Stepwise changes to a minibinder for a DUF35 domain-containing protein

The target was a DUF35 domain-containing protein from Oscillatoriales.

Target sequence: MQNVNFIGYKCEVKVSRYAHGISPCLRLVDTEGMPIATATINVPNFQLPPDYVVIKNYSENEGILEALVAAEIVHPTGKTVPIGHSIGYICQLAPEVAAQLPSVELNNIKV

Starting binder: MYSDKAKERVIRQFVNDLRDQDELEKNILSGSIYKLKIYLNGKVYEVTFPIELLDDPHIKEYLDFLLNEFGLKVEIEEV

Predicted starting complex, target first:
């Protein structure tokens, strides 16, 4: 279980996948289940490995990148991608976070 | 019990997340465009988005929380 302190909330990191891609979706939810932030954004037609994410660090998410790095949830690559008039930060998920994603092995026996 | 400030922040985060995603995907996704309205203390927060975004589980979780935990009036209609 991964925990992050963000804007005065003690949050659990919820790990899932966007429905129409393989991109991970990271959400912060407080101890009562209140959604605090969706840290990621799915950038269509942008090819990243399955354990890489684009982090939004502006507006209501300002400071979330620093919080995720401090909690060792993500590792910044130093690269960015445009999101309208803002930028997204390309990060790799820590191994223990990536382990919580659904399998992406396309030739496995499981369905 | 949630404060009005906390409710407003959750609404703004959700609306802005949808708006950002809509801007990136609106010309790629082929589904119908929907408008979401969320009401809090006489204010209306609106965003449009393609229906496919409702397939993402976190979107449904946000809507469920606004409706059931905050007890807000939420409207969604095809544009």
């Amino acid at each position: 279980m991964q925990n992050v302190n963000f804007i005065g909330y003690k949050c659990e990191v919820k790990v899932s996948r966007y429905a129409h891609g393989i991109s991970p979706c990271l959400r912060l939810v407080d101890t009562e289940g209140m959604p605090i932030a969706t840290a990621t954004i799915n950038v269509p037609n942008f090819q990243l490995p399955p354990d890489y994410v684009v982090i939004k660090n502006y507006s209501e998410n300002e400071g979330i990148l620093e919080a995720l790095v401090a909690a060792e949830i993500v590792h910044p690559t130093g690269k960015t991608v445009p999101i309208g008039h803002s930028i997204g930060y390309i990060c790799q998920l820590a191994p223990e976070v990536a382990a919580q994603l659904p399998s992406v092995e396309l030739n496995n026996i499981k369905v | 019990m949630y404060s009005d400030k906390a409710k407003e922040r959750v609404i703004r985060q959700f609306v802005n997340d949808l708006r950002d995603q809509d801007e990136l995907e609106k010309n790629i996704l082929s589904g119908s465009i929907y408008k979401l309205k969320i009401y809090l203390n006489g204010k209306v927060y609106e965003v449009t988005f393609p229906i496919e975004l409702l397939d993402d589980p976190h979107i449904k979780e946000y809507l469920d929380f606004l409706l059931n935990e905050f007890g807000l009036k939420v409207e969604i209609e095809e544009v």

All structures and changes in binding described here were computed predictions, not measurements.

Step 1. Next to the starting design, the first parent, a binder changing valine 10 to isoleucine (helix 1) and phenylalanine 70 to arginine (helix 3) was predicted to bind worse. Both original residues had packed against the target's Met34. Ile10 still did, but Arg70 found no steady partner, and binder Phe65 left target Gly33. A charged side chain probably suited this nonpolar patch poorly.

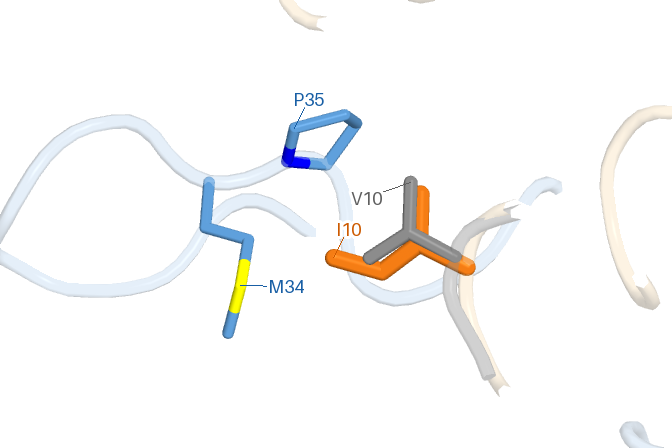
Valine 10 to isoleucine beside target Met34 and Pro35, with the old side chain gray, the new one orange and target residues blue. The close-ups each come from a single predicted structure, whose polar contacts are dashed; the discussion ignores those that don't recur across predictions.

Step 2. With valine 10 to isoleucine, asparagine 16 to glycine (helix 1) and glutamate 52 to aspartate (helix 2) in place, predicted binding was weaker. Ile10 shifted from the target's Met34 to Pro35 and Ile36. Gly16 gave up the hydrogen bond to target Glu60, and glycine may also have loosened the helix. Asp52 kept a backbone hydrogen bond to target His20 but no longer packed there.

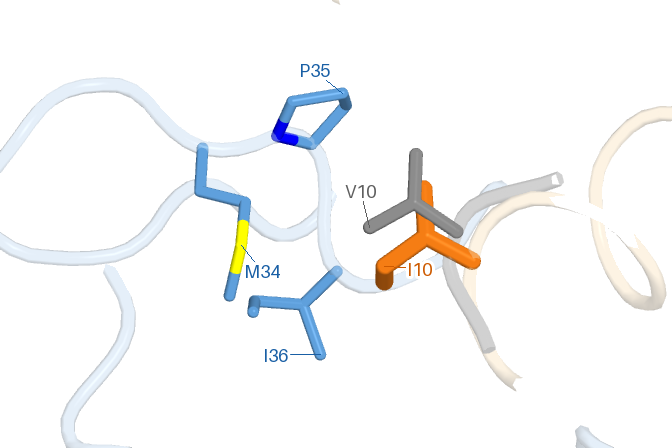
Valine 10 to isoleucine near target Met34, Pro35 and Ile36.

Step 3. Changing glutamine 13 to arginine (helix 1), aspartate 55 to glutamate (helix 2) and tyrosine 62 to lysine (helix 3) was predicted to harm binding. Arg13 hydrogen-bonded to the target's Ile36 and Glu60 backbones, apparently displacing binder Arg9. Glu55 kept its hydrogen bond to target His20 without the packing. Lys62 traded aromatic packing on target Pro35 for a hydrogen bond to Thr38, probably a poor exchange.

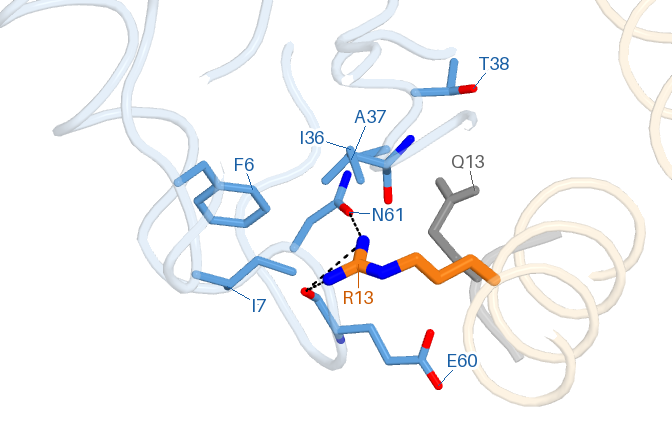
Glutamine 13 to arginine near target Ile36, Ala37, Glu60 and Asn61.

Step 4. When tyrosine 2 to valine (N-terminal loop), aspartate 20 to phenylalanine (helix 1) and aspartate 55 to glutamate were introduced, the binder was expected to bind less strongly. Val2 still touched the target's Met34. Phe20 lay against target Tyr58 and Ser59, giving up the hydrogen bond to Tyr58 and the salt bridge to Lys56. Glu55 again lost packing on target His20, so the cause remained ambiguous.

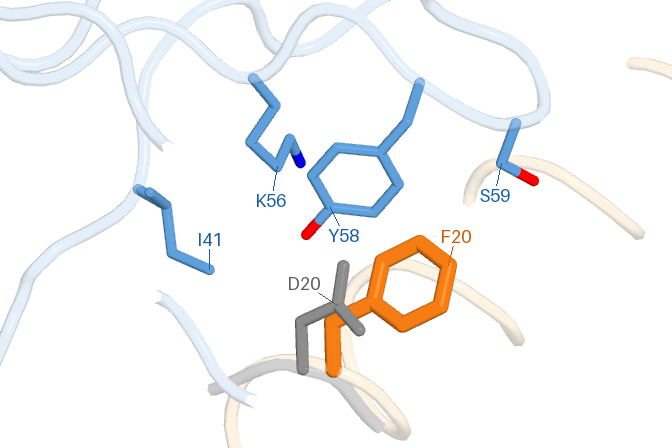
Aspartate 20 to phenylalanine near target Lys56, Tyr58 and Ser59.

Step 5. Against the parent, the variant with arginine 9 to tyrosine (helix 1) and aspartate 56 to leucine (the loop before helix 3) was predicted to bind worse. Tyr9 packed more widely and kept the hydrogen bond to the target's Ile36 backbone, though not to Glu60. Leu56 touched target Tyr18 but could not replace the hydrogen bond to the Ala19 backbone, and binder Asp55 lost target His20. This target loop seemed to need a polar partner.

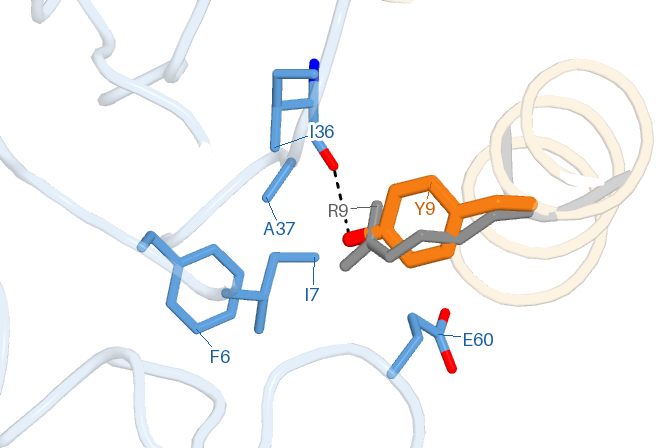
Arginine 9 to tyrosine near target Ile7, Ile36 and Glu60.

Step 6. With glutamine 21 to leucine (helix 1), aspartate 56 to phenylalanine and glutamate 61 to glutamine (helix 3), modelled binding was far weaker. Leu21 lost the packing and backbone hydrogen bond at the target's Asn42. Phe56 abandoned target Tyr18 and Ala19 for His20, whose hydrogen bonds to binder Glu52 and Asp55 disappeared. Gln61 reduced a salt bridge with target Arg27 to a hydrogen bond. Losing polar anchors on separate target loops plausibly explained the drop.

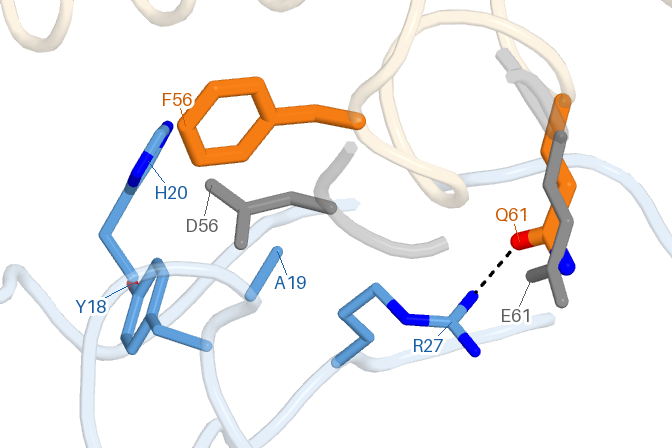
Aspartate 56 to phenylalanine and glutamate 61 to glutamine near target Tyr18, Ala19, His20 and Arg27.

Step 7. Changing alanine 6 to tryptophan, arginine 12 to leucine and leucine 24 to valine, all in helix 1, was predicted to be very harmful. Trp6 spread over the target's Ile7, Tyr9, Met34 and Ile36, but binder Val10 and Phe70 lost Met34, suggesting crowding. Leu12 gave up the salt bridge to target Glu60, and the shorter Val24 no longer reached target Pro44.

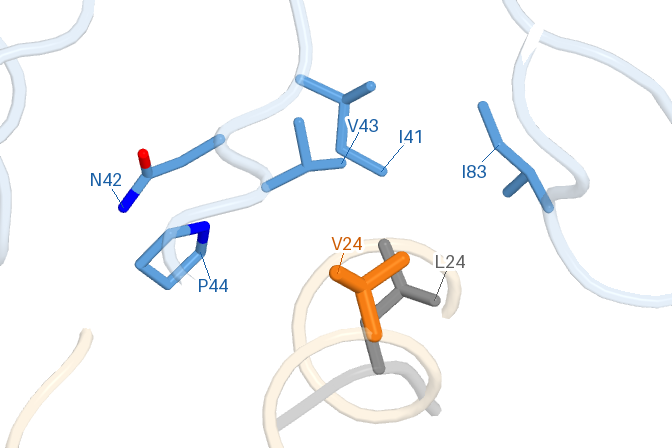
Leucine 24 to valine near target Ile41, Val43 and Pro44.

Step 8. Once arginine 12 to tyrosine, asparagine 16 to aspartate and glutamate 52 to lysine were made, the binder was expected to hold less strongly. Tyr12 packed on the target's Glu60 without a salt bridge. Asp16 hydrogen-bonded to target Ser59 but put negative charge beside Glu60, while Lys52 preserved the contacts with target His20. Replacing attraction with repulsion at Glu60 was the likeliest explanation.

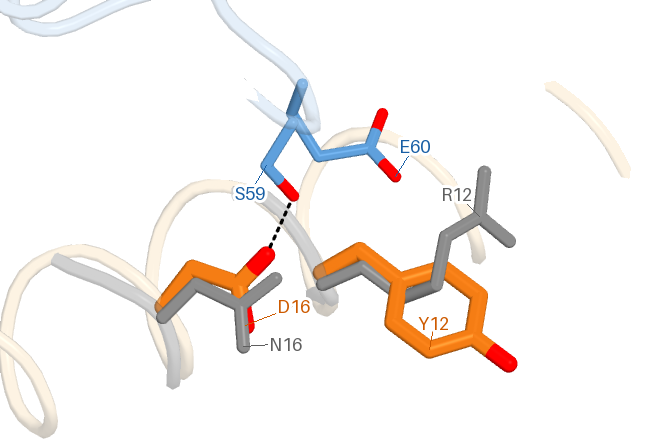
Asparagine 16 to aspartate and arginine 12 to tyrosine near target Ser59 and Glu60.

Step 9. Next to the parent, the variant with glutamine 13 to leucine, glutamate 25 to methionine (helix 1) and aspartate 56 to glutamate was predicted to bind better, and it became the parent. Leu13 added the target's Ile36 to its packing on Ala37 and Glu60, while Met25 stayed on target Pro44. The longer Glu56 hydrogen-bonded to the backbone of target His20 as well as Ala19. Nonpolar packing and polar reach may both have helped, although binder Phe70 lost target Met34.

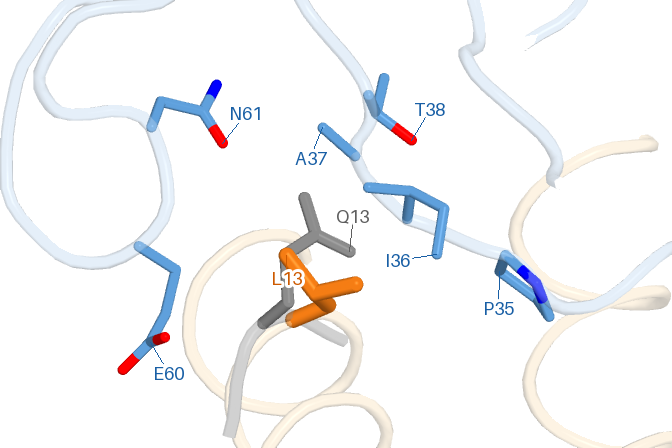
Glutamine 13 to leucine near target Ile36, Ala37 and Glu60.

Step 10. With tyrosine 2 to phenylalanine, isoleucine 28 to methionine (the loop after helix 1) and glutamate 61 to tryptophan, predicted binding was about the same, and the parent was kept. Phe2 and Met28 preserved packing on the target's Met34 and Pro44, respectively. Trp61 covered target Arg27, Val29 and Pro35, perhaps offsetting the lost salt bridge to Arg27.

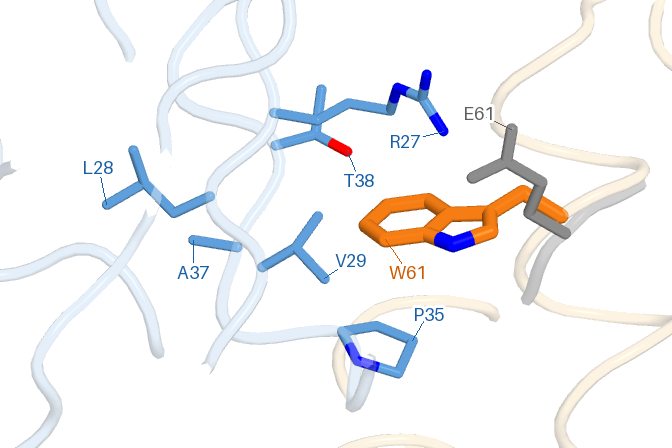
Glutamate 61 to tryptophan near target Arg27, Val29 and Pro35.

Step 11. Changing tyrosine 2 to histidine and isoleucine 28 to valine was predicted to matter little, so neither was retained. His2 still rested on the target's Met34, and Val28 on its Pro44. These loop positions appeared to accept varied side chains.

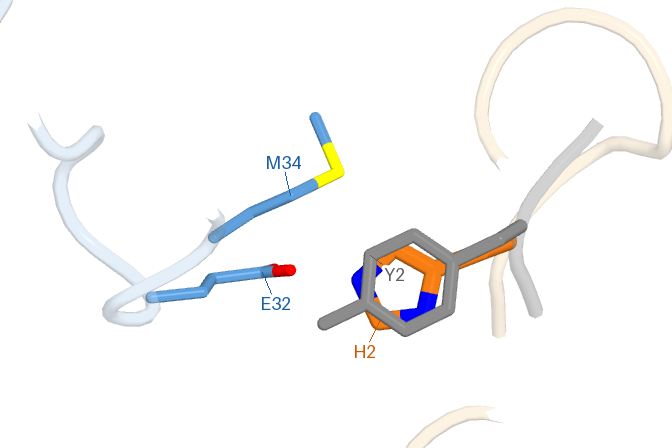
Tyrosine 2 to histidine near target Glu32 and Met34.

Step 12. When tyrosine 2 to methionine, glutamine 21 to methionine and aspartate 55 to tyrosine were introduced, weaker binding was expected. Met2 kept the target's Met34, but Met21 lost its Asn42, having no amide to hydrogen-bond with. Tyr55 gave up target His20 and only grazed Ala19, and binder Glu52 and Glu56 also lost packing on His20. The same loops as in step 6 seemed to suffer.

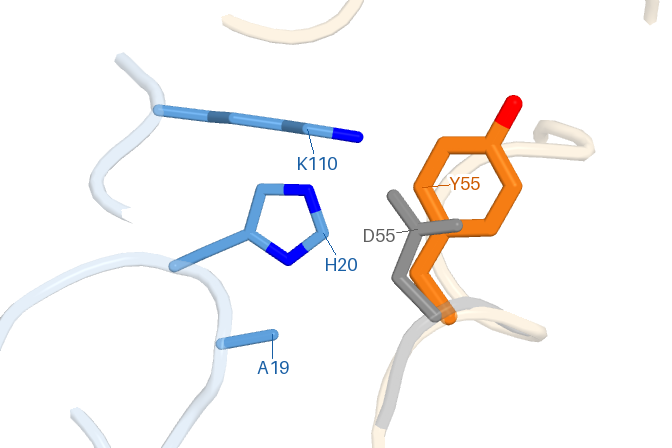
Aspartate 55 to tyrosine near target Ala19 and His20.

Step 13. Against the parent, the variant with arginine 9 to valine, glutamine 21 to tyrosine and phenylalanine 65 to tyrosine (helix 3) was predicted to bind far worse. The original residues had held the target's Ile36 and Glu60 backbones, Asn42, and the stretch from Gly33 to Pro35, respectively. The variant could not be placed reliably on the target, so no new contacts were available to explain the result.

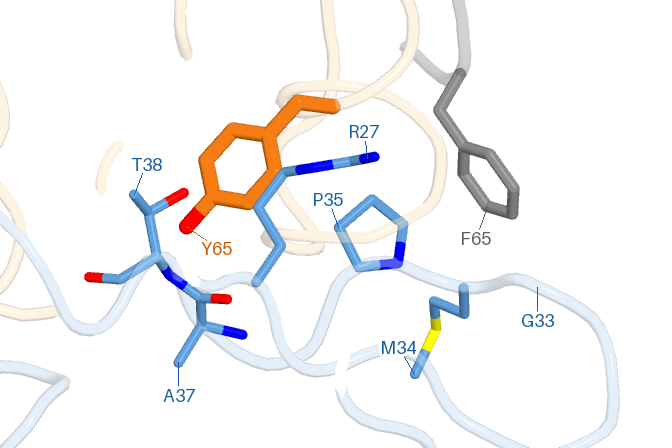
Phenylalanine 65 to tyrosine, laid onto the parent's pose, near target Gly33, Met34 and Pro35.

Step 14. With arginine 9 to histidine and histidine 58 to aspartate (helix 3), predicted binding was stronger, and this variant became the parent. His9 packed on the target's Ile36 and kept the hydrogen bond to its backbone, while leaving Ile7 and Glu60. Asp58 left target Tyr18 but stayed against Cys25, Arg27 and Thr38. Its charge may have complemented Arg27, though no salt bridge appeared. Binder Leu13 and Pro57 gained packing on target Pro35 and Cys25, respectively. Neither change could be credited alone.

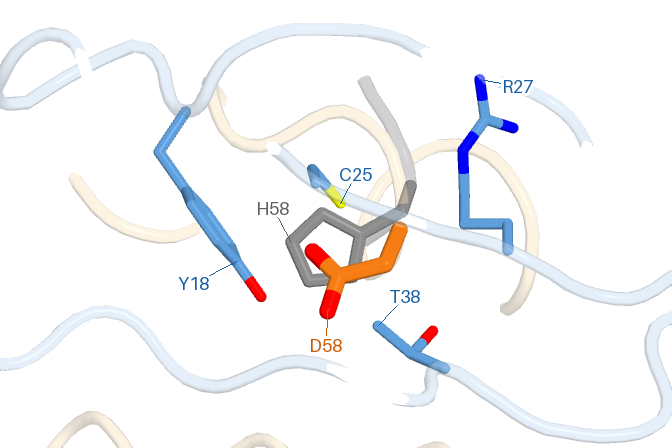
Histidine 58 to aspartate near target Tyr18, Cys25, Arg27 and Thr38.

Step 15. Changing histidine 9 to tyrosine, aspartate 17 to leucine (helix 1) and aspartate 58 to glutamate was predicted to be harmful. Tyr9 kept the target's Ile36 and added Ile7, and Glu58 hydrogen-bonded to target Thr38. Leu17 packed on Thr38 but forfeited the salt bridge to target Lys56, a plausible source of the loss.

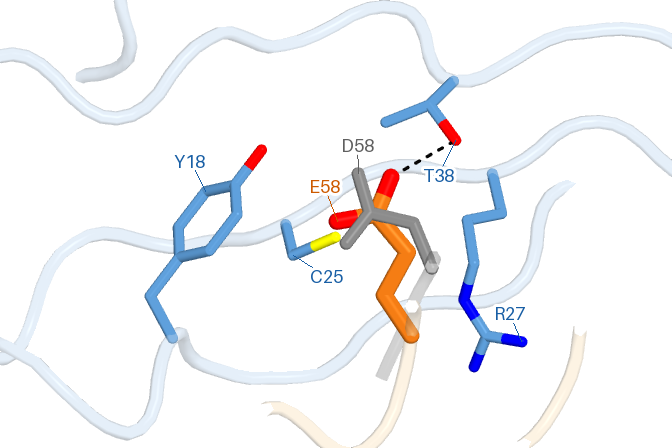
Aspartate 58 to glutamate near target Cys25, Arg27 and Thr38.

Step 16. Once valine 10 to serine, proline 57 to tyrosine (helix 3) and phenylalanine 70 to glutamine were made, much weaker binding was expected. Ser10 kept the target's Met34 and hydrogen-bonded to its Pro35 backbone, but binder His9 lost its bond to target Ile36. Tyr57 left target Cys25, and Gln70, replacing a marginal contact, found no partner. Removing proline may have unsettled neighboring Glu56, which lost its bond to the target's His20 backbone.

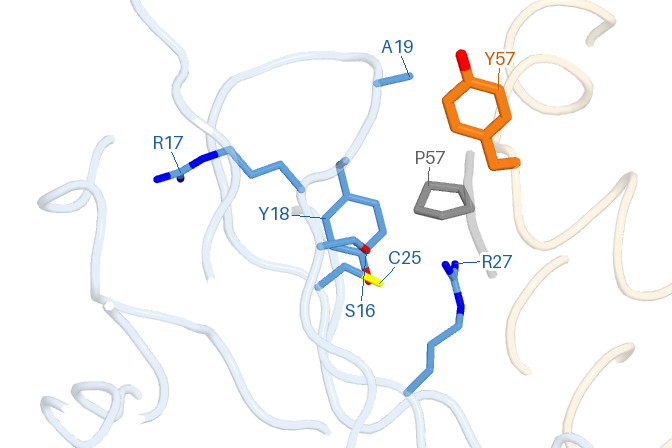
Proline 57 to tyrosine near target Tyr18, Cys25 and Arg27.

Step 17. Next to the parent, the variant with tyrosine 62 to leucine and phenylalanine 65 to leucine was predicted to bind far worse. Both leucines still touched the target's Pro35. However, Leu62 lacked the hydroxyl that had hydrogen-bonded to target Thr38, and Leu65 no longer covered target Gly33 and Met34. Hydrophobicity alone apparently could not replace this aromatic pair.

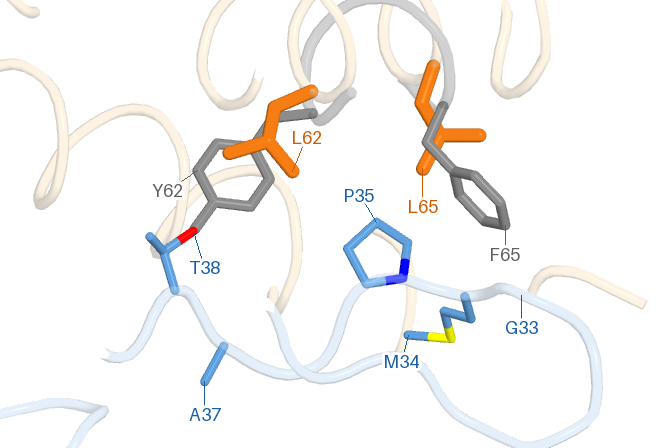
Tyrosine 62 and phenylalanine 65, each changed to leucine, near target Gly33, Met34, Pro35 and Thr38.

Step 18. With aspartate 20 to glycine and glutamate 61 to glutamine, modelled binding was about equal, and the parent stayed. Gly20 lost the salt bridge to the target's Lys56 and the hydrogen bond to Tyr58. Gln61 kept packing on target Arg27 and Pro35, with a hydrogen bond to Arg27 replacing salt bridges to it and Lys14. These charge pairs seemed dispensable, which cast suspicion on the other changes in steps 4 and 6, or on the bulk of Phe20.

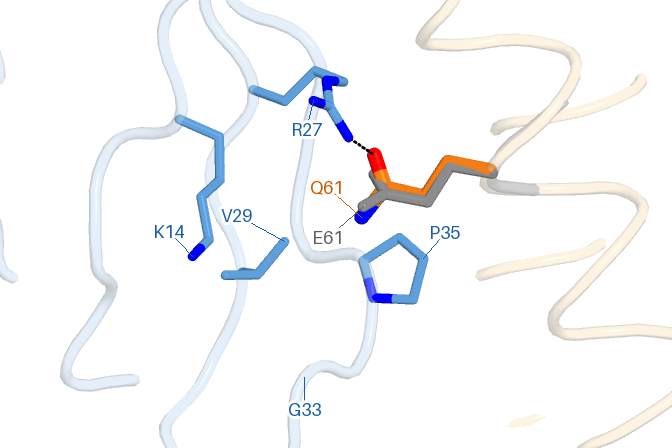
Glutamate 61 to glutamine near target Lys14, Arg27 and Pro35.

Step 19. Changing methionine 25 to aspartate, glutamate 56 to aspartate and phenylalanine 70 to tryptophan was predicted to be very harmful. Asp25 largely lost the packing on the target's His20 and Pro44. Asp56 formed a salt bridge with target Arg27 but released the loop from Tyr18 to His20. Trp70 packed on target Met34 while binder Tyr2 and Ala6 left it. The new contacts apparently did not repay those displaced.

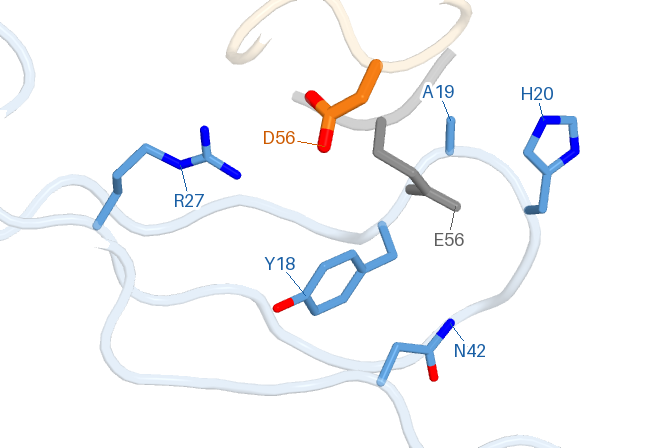
Glutamate 56 to aspartate near target Tyr18, Ala19, His20 and Arg27.

The best design was that of step 14, which carried His9, Leu13, Met25, Glu56 and Asp58. It had a confidently modelled interface and was predicted to bind better than the start.

Final binder: MYSDKAKEHVIRLFVNDLRDQDELMKNILSGSIYKLKIYLNGKVYEVTFPIELLDEPDIKEYLDFLLNEFGLKVEIEEV

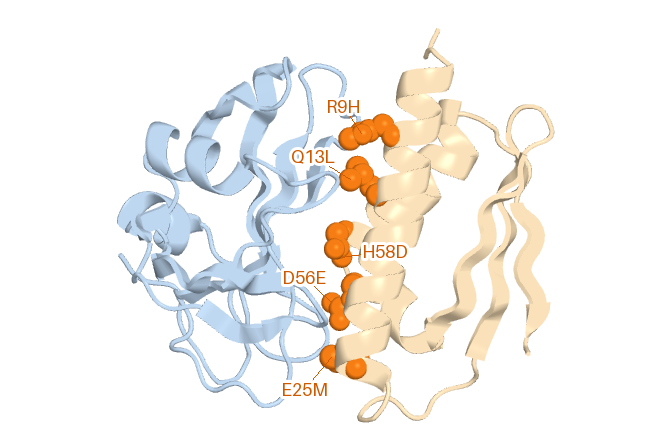
The final complex, with the target pale blue, the binder pale orange and side chains that differ from the start as orange spheres.

Because changes came in groups, each preference was an inference. Along the target's stretch from Gly33 to Thr38, the predictions favored nonpolar Val10 and Leu13, a compact hydrogen-bonding His9, and aromatic Tyr62 and Phe65. At the target's loop from Tyr18 to His20, they favored binder Glu56, long and polar enough to engage the backbone, followed by Pro57 and Asp58 against target Cys25. Near target Asn42 and Pro44, they favored the amide of Gln21 and the nonpolar reach of Leu24 and Met25. Binder Arg12 and Asn16 suited target Glu60, and binder Asp17 suited target Lys56.

Binder positions 2, 28 and 61 tolerated several side chains, and position 20 tolerated glycine. The predictions argued against tryptophan crowding target Met34, negative charge beside target Glu60, nonpolar residues at binder positions 21 and 56, and loss of the aromatic pair at 62 and 65.